A minibinder against a DUF6527 family protein

The starting design was a 73-residue minibinder that laid its β-strands against strands and loops of the target, a DUF6527 family protein from Alphaproteobacteria. All structures and outcomes here are computed predictions, with no experimental test behind them.

Target sequence: MKFTPVFRSILVSLRLVSRPDLTVRRAVEQPASKDLVGGEIVIVGEKTQLKWAVLKCPGGCGNIMRLPLRDRASPRWSVTADWLGRATATPSVHQKNACRAHYWIKRGRVVWCEDSWCGPSNGTHA

Starting binder sequence: QKLIYFDVLDSGDSVLVASGESVVDGSSPEELAEAFAREVRAKYPDLVSDNLYVYYEFDGNDYDVYLKDVKPQ

Here is the predicted structure of the unmutated complex.
């Protein structure tokens, strides 16, 4: 776990994997808004009871998105990390806020939906 | 006072409307639902859905309160 970011950076430098858009960090309690960085999705909760996945909108609007992970929520999300900490989330995220972002998160990449107001032409990586 | 996070969701599809936070003082879960619903109605007046609800945690418990079940103020 502690070596994953370093190991991932080495593999990216060697061009063995692409640099991911989103990597997973874990926390027991929700991070303060000021402590969230772009490019991370924070899984909040204990291992036996995950509560939220928290990320900054990948479209760059500055909004913080909190995706419920608990079964009682509908919709509810499932977020996993692979061996390189690359995030996968299901289902897609469709935001009805001002930026109207609509995207999948697949193996650390943000994959924009056609109806998204944000996307490759407007998407940013901070 | 206490900072409480909430989400606005639509249970009829995989749609997240927004996430928010509010500073509240001594509120009950019911008073929180009323405050959050008021904020959602003010920010998103064009969203009319029987499936729209606020989701939040208070004192270790989860609450999901549909906007249709909260009286306008």
């Amino acid at each position: 776990m502690k070596f994953t970011p370093v190991f991932r950076s080495i593999l990216v430098s060697l061009r063995l994997v692409s640099r991911p858009d989103l990597t997973v960090r874990r926390a027991v309690e929700q991070p303060a808004s000021k402590d969230l960085v772009g490019g991370e999705i924070v899984i909040v909760g204990e291992k036996t009871q995950l509560k939220w996945a928290v990320l900054k909108c990948p479209g760059g609007c500055g909004n913080i998105m909190r995706l419920p992970l608990r079964d009682r929520a509908s919709p509810r999300w499932s977020v996993t990390a692979d061996w390189l900490g690359r995030a996968t989330a299901t289902p897609s995220v469709h935001q009805k806020n001002a930026c109207r972002a609509h995207y999948w998160i697949k193996r650390g990449r943000v994959v924009w939906c056609e109806d998204s107001w944000c996307g490759p032409s407007n998407g940013t990586h901070a | 006072q206490k900072l409480i996070y909430f989400d606005v969701l639509d249970s009829g599809d995989s749609v997240l409307v927004a996430s928010g936070e509010s500073v509240v003082d001594g509120s009950s879960p019911e008073e929180l639902a009323e405050a959050f619903a008021r904020e959602v109605r003010a920010k998103y007046p064009d969203l009319v859905s029987d499936n729209l609800y606020v989701y939040y945690e208070f004192d270790g418990n989860d609450y999901d309160v549909y906007l249709k079940d909260v009286k306008p103020q």

The binder's second strand made backbone hydrogen bonds to target His94, Lys96 and Asn97, and set Leu16 against target Met65 and Trp77. Binder Tyr5, Asp7, Ser19 and Glu21 gathered around target Arg66. On the third and fourth strands, Glu57, Asp62 and Asp64 formed salt bridges with target Lys51, Arg70 and Arg72, respectively. Each new design was made from the best so far, called the working design, and compared with it.

1. Predicted binding after p.Leu16Phe was about the same. The ring kept leucine's contacts and also reached target Arg66 and Leu67, while binder Val17 lost its backbone hydrogen bond to target Asn97. The site apparently had room for more bulk without rewarding it, and leucine stayed.

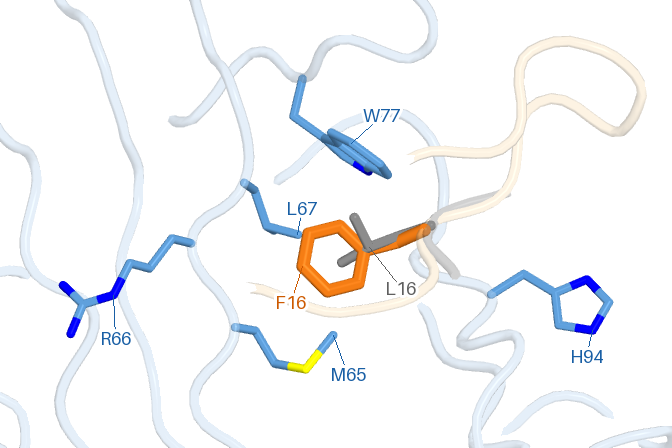
Binder p.Leu16Phe beside target Met65, Leu67 and Trp77, with the old side chain gray, the new one orange and target residues blue. Dashes in these pictures mark polar contacts in a single prediction; some don't hold up in repeat predictions, and the text doesn't count them.

2. The p.Leu9Phe form was predicted to perform far worse than the working design. Leu9, on the first strand, had rested against target Pro68 and Pro75. The variant could not be placed reliably, so crowding of the prolines by the rigid ring is only a plausible explanation.

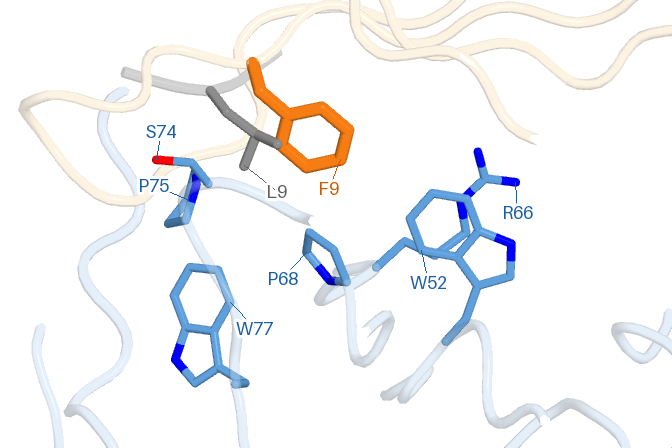
Binder p.Leu9Phe with target Trp52, Pro68 and Pro75.

3. The pair p.Ser19Glu and p.Glu21Gln brought a loss in modelled binding. On the second strand, Ser19 had hydrogen-bonded to the backbone of target Arg66, while Glu21 paired with that arginine's charge and bonded to target Ser33. No dependable complex emerged. Either enlarging the serine or neutralizing the glutamate could have been responsible.

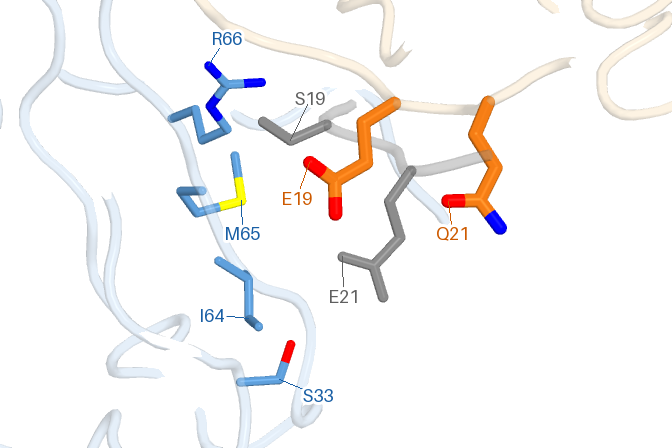
Binder p.Ser19Glu and p.Glu21Gln with target Ser33, Met65 and Arg66.

4. With p.Ser14Gln, computed binding came out far stronger. Serine, on the second strand, had only grazed target Pro75. Glutamine lay against that proline and hydrogen-bonded to target Ser74, suggesting that its extra length brought a polar group within reach of the loop. Elsewhere, binder Val17 lost its bond to target Asn97, and packing against target Arg72 passed from binder Asp62 to Asp64. This became the working design.

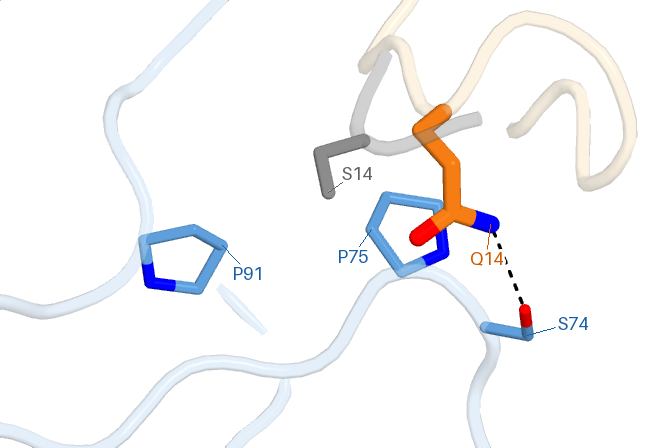
Binder p.Ser14Gln with target Ser74 and Pro75.

5. Predicted binding after p.Ser11Lys and p.Leu16Met was stronger. In its loop, Lys11 touched target Ser74 as serine had. Leu16 had by now been leaning only on target Met65, whereas methionine also reached target Leu67 and Trp77, with the backbone bonds intact. A flexible hydrophobic chain may fit this patch well, though neither substitution was tried alone. Both were carried forward.

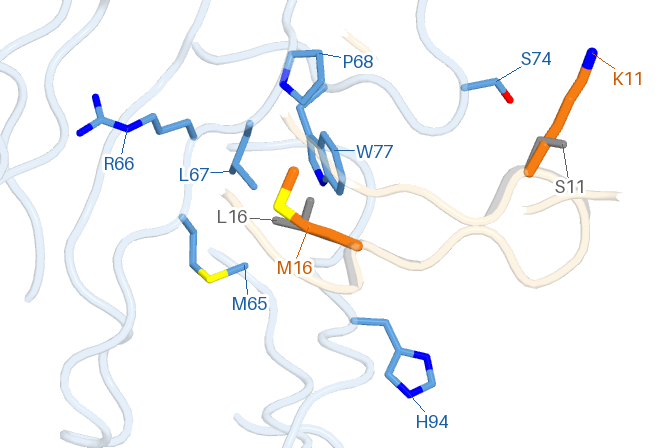
Binder p.Leu16Met and p.Ser11Lys with target Met65, Leu67, Ser74 and Trp77.

6. The p.Glu57Arg form fared far worse than the working design in the prediction, with no trustworthy placement on the target. Glu57 had lain against target Trp52 and formed a salt bridge with target Lys51. Reversing its charge probably turned attraction into repulsion on this basic surface.

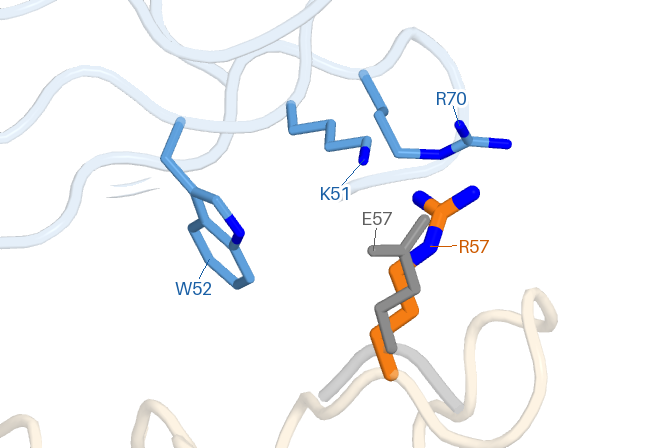
Binder p.Glu57Arg with target Lys51, Trp52 and Arg70.

7. Together, p.Lys11Ile and p.Leu47Tyr caused a large loss in modelled binding. Ile11 still touched target Ser74, and Tyr47, also in a loop, settled against target Lys96, which leucine had scarcely reached. These contacts do not explain the loss.

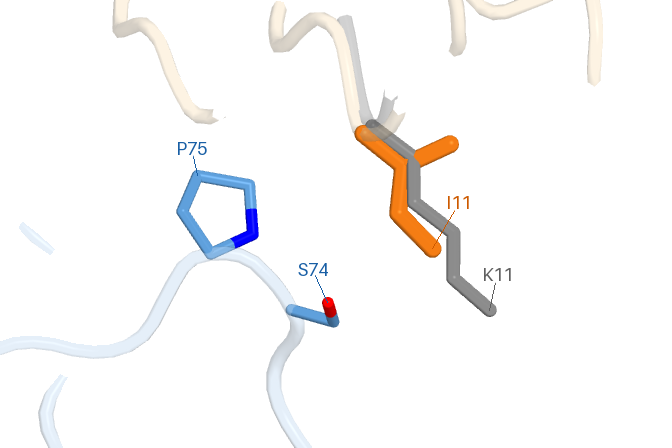
Binder p.Lys11Ile with target Ser74 and Pro75.

8. With p.Glu21Asp and p.Leu47Met, computed binding came out weaker. Glu21 had been in marginal contact with target Ser33 and Arg66, and the shorter aspartate held no lasting contact. Met47 brushed target Lys96 just as leucine had. Lost reach at position 21 may have mattered, but the two effects cannot be separated.

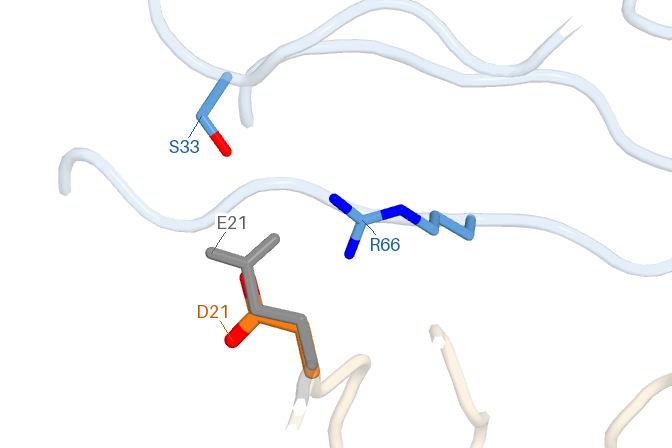
Binder p.Glu21Asp with target Ser33 and Arg66.

9. Predicted binding after p.Ser19Arg and p.Glu57Gln was far weaker, and the binder's position became uncertain. One substitution put a long cation where serine had fitted against target Arg66, and the other removed the charge that paired with target Lys51. Both made the binder more positive opposite basic residues, so either could have hurt.

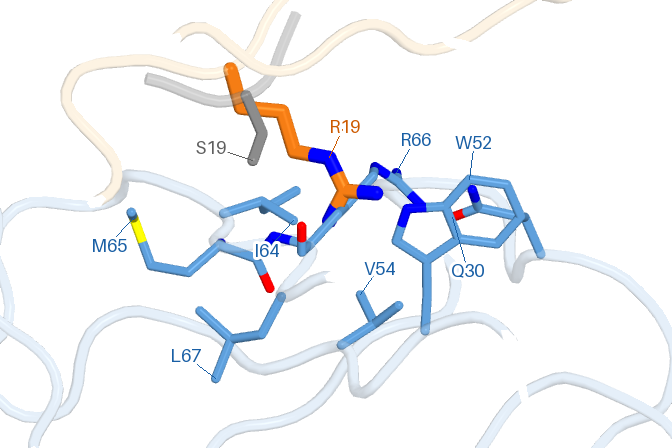
Binder p.Ser19Arg, laid onto the earlier design's pose, with target Trp52, Met65 and Arg66.

10. The form carrying p.Leu9Asn and p.Tyr53Gln was predicted to do far worse than the working design. Leu9 had covered target Pro75, while Tyr53, on the third strand, lay against target Ser74 and hydrogen-bonded to its backbone. No convincing complex formed, perhaps because the amides offered that loop too little nonpolar surface.

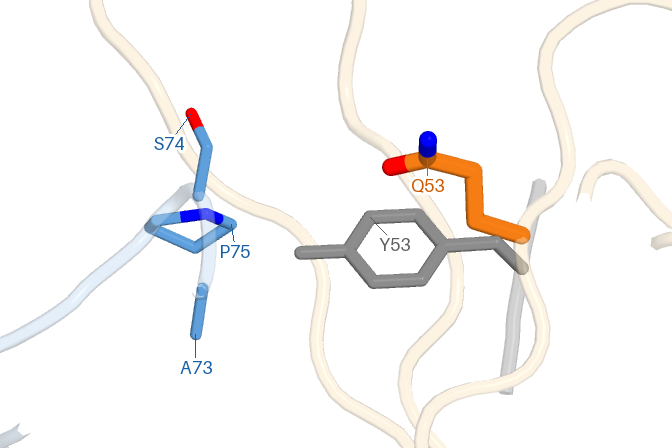
Binder p.Tyr53Gln, laid onto the earlier design's pose, with target Ala73, Ser74 and Pro75.

11. The consequence of p.Tyr5Glu was a large loss in modelled binding. The first-strand tyrosine had rested against target Gln30 and Arg66, whereas glutamate only hydrogen-bonded to the glutamine. Binder Asp7 gained a salt bridge to target Arg66 and binder Leu9 reached target Pro68, but these apparently could not replace the ring's broad surface.

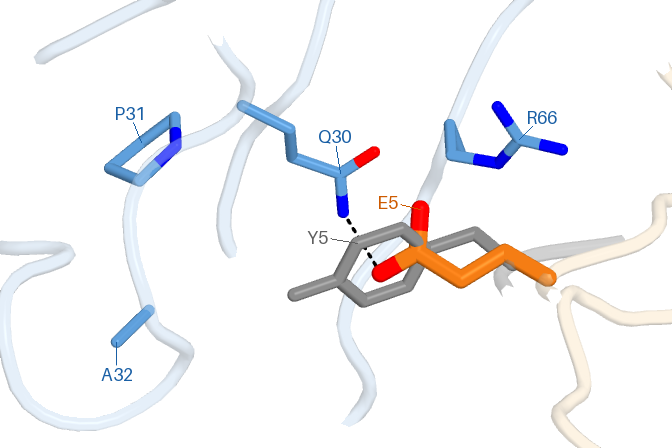
Binder p.Tyr5Glu with target Gln30 and Arg66.

12. With p.Lys11Ala, computed binding came out about equal. Alanine kept the contact with target Ser74, implying that lysine's length and charge added little, and pointing to Met16 as the likelier source of the gain in design 5. The working design kept lysine.

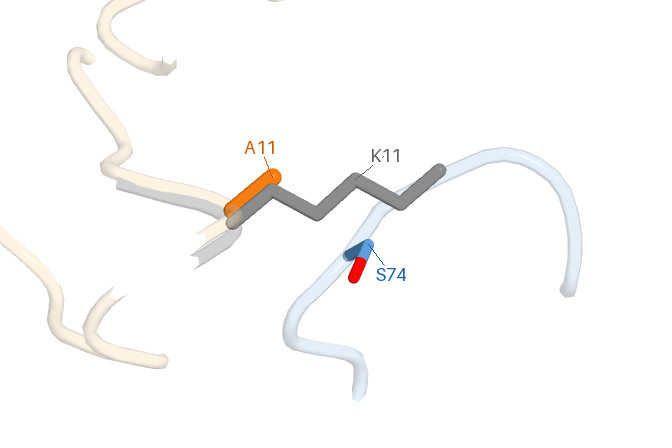
Binder p.Lys11Ala with target Ser74.

13. Predicted binding after p.Gln14Leu and p.Met16Gln was far weaker. Leu14 stayed against target Pro75 but could not hydrogen-bond to target Ser74. Gln16 kept its backbone bonds and target Met65 but lost target Leu67 and Trp77. Other contacts shifted too: binder Asp7 lost its bond to target Trp52, for example, and binder Asp10 paired with target Lys96. Exchanging polar and hydrophobic character may have mismatched either site or both.

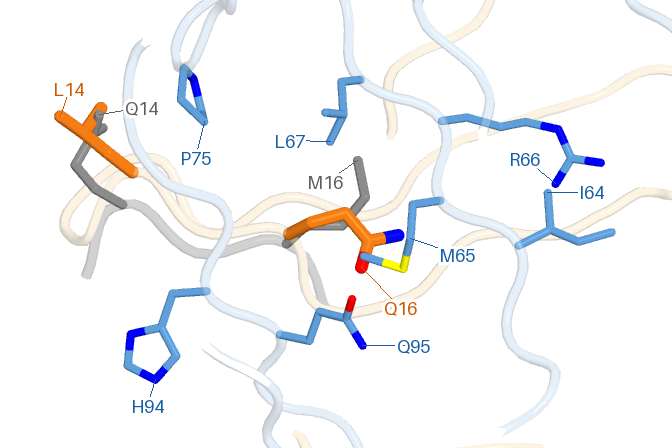
Binder p.Met16Gln and p.Gln14Leu with target Met65, Leu67, Pro75 and His94.

14. The p.Lys11Arg form was predicted to outperform the working design, and replaced it. Arginine retained lysine's contact with target Ser74 and added a hydrogen bond to the backbone of target Arg72. Salt bridges also appeared from binder Glu57 to target Arg70 and from binder Asp62 to target Arg72. The guanidinium, a good donor to backbone carbonyls, may have steadied this target loop.

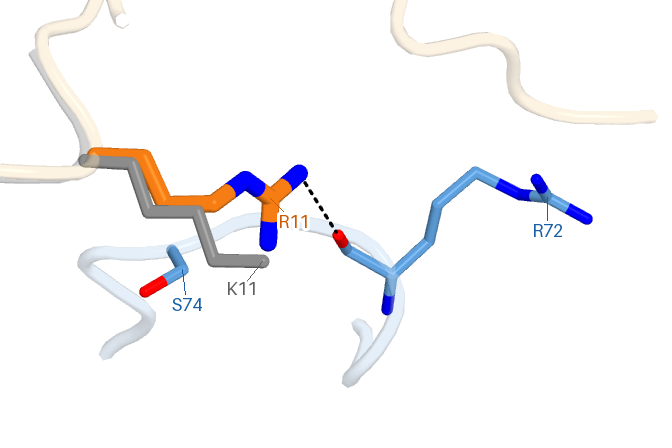
Binder p.Lys11Arg with target Arg72 and Ser74.

15. Introducing p.Asp62Glu made no clear difference to modelled binding. Glutamate still touched target Arg70 and Arg72 and paired with the former, but lost aspartate's salt bridge and backbone hydrogen bond to the latter. Binder Glu57 also lay less closely against target Lys51. The exact pairing here seemed unimportant, and aspartate stayed.

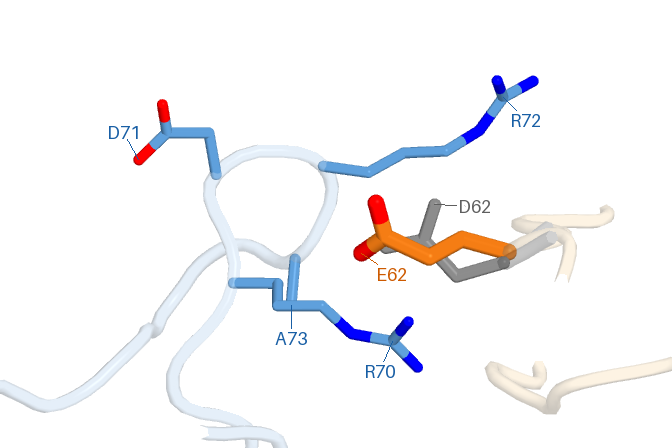
Binder p.Asp62Glu with target Arg70 and Arg72.

16. With p.Arg11Lys and p.Glu21Ser, computed binding came out far weaker. Position 11 lost its hydrogen bond to target Arg72, and position 21 its bond to target Ser33. Binder Asp62 and Asp64 also gave up contacts with that arginine, although new ones formed elsewhere. Reversing design 14 presumably explains part of the drop, and its size hints that Glu21 contributed too.

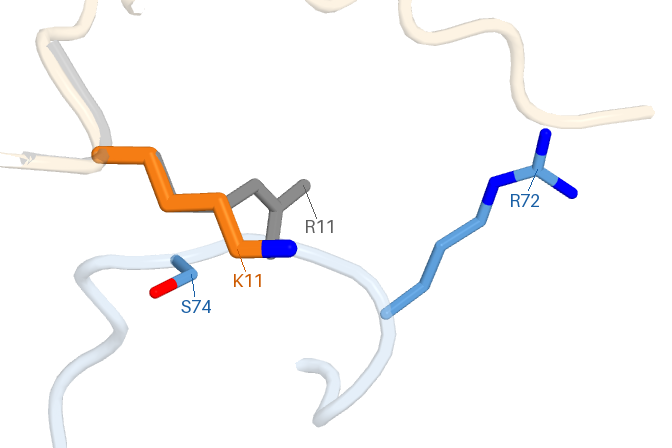
Binder p.Arg11Lys with target Arg72 and Ser74.

17. Predicted binding after p.Gly60Arg was essentially unchanged. Both residues merely skimmed target Arg70, though binder Tyr55 gained a contact with target Arg72. This loop position was probably too peripheral for the added charge to matter, and glycine was retained.

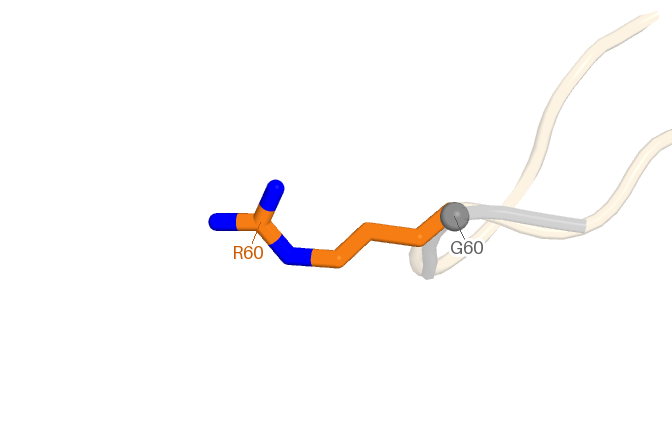
Binder p.Gly60Arg, with no target residue close enough to be drawn.

18. The p.Asp64Val form was predicted to perform on a par with the working design and was not adopted. Valine remained against target Arg72 without aspartate's salt bridge. That ion pair may have been worth little, as is common where water competes for the charges.

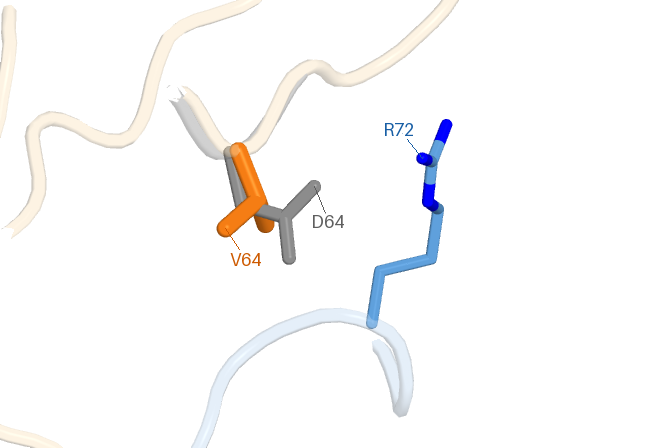
Binder p.Asp64Val with target Arg72.

The best overall was design 14, predicted to bind far better than the start and differing from it by p.Ser11Arg, p.Ser14Gln and p.Leu16Met. Its interface was modelled with confidence.

Final binder sequence: QKLIYFDVLDRGDQVMVASGESVVDGSSPEELAEAFAREVRAKYPDLVSDNLYVYYEFDGNDYDVYLKDVKPQ

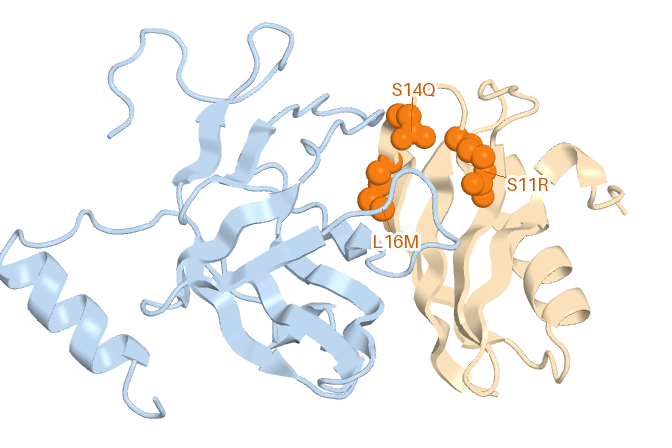
The whole final complex, with the target pale blue, the binder pale orange and the side chains from p.Ser11Arg, p.Ser14Gln and p.Leu16Met as orange spheres.

The predictions favor a binder that pairs its second strand with the backbone of target His94 and Lys96 and reaches the target's Arg72 to Pro75 loop with long hydrogen-bonding side chains. Binder Gln14 and Arg11 have the clearest support, since each helped as a single substitution. Position 16 appears to want a hydrophobic residue, probably methionine, against target Met65, Leu67 and Trp77.

They also favor keeping the binder's aromatic Tyr5 against target Gln30 and Arg66, its aliphatic Leu9 against target Pro75, and its acidic Glu57 beside target Lys51. The case for the binder's small Ser19, long acidic Glu21 and aromatic Tyr53 is less certain, resting on paired substitutions, while positions 60, 62 and 64 tolerated the changes tried. The changes most clearly disfavored are an acid in place of the ring at binder position 5, aromatic bulk at 9 and a positive charge at 57.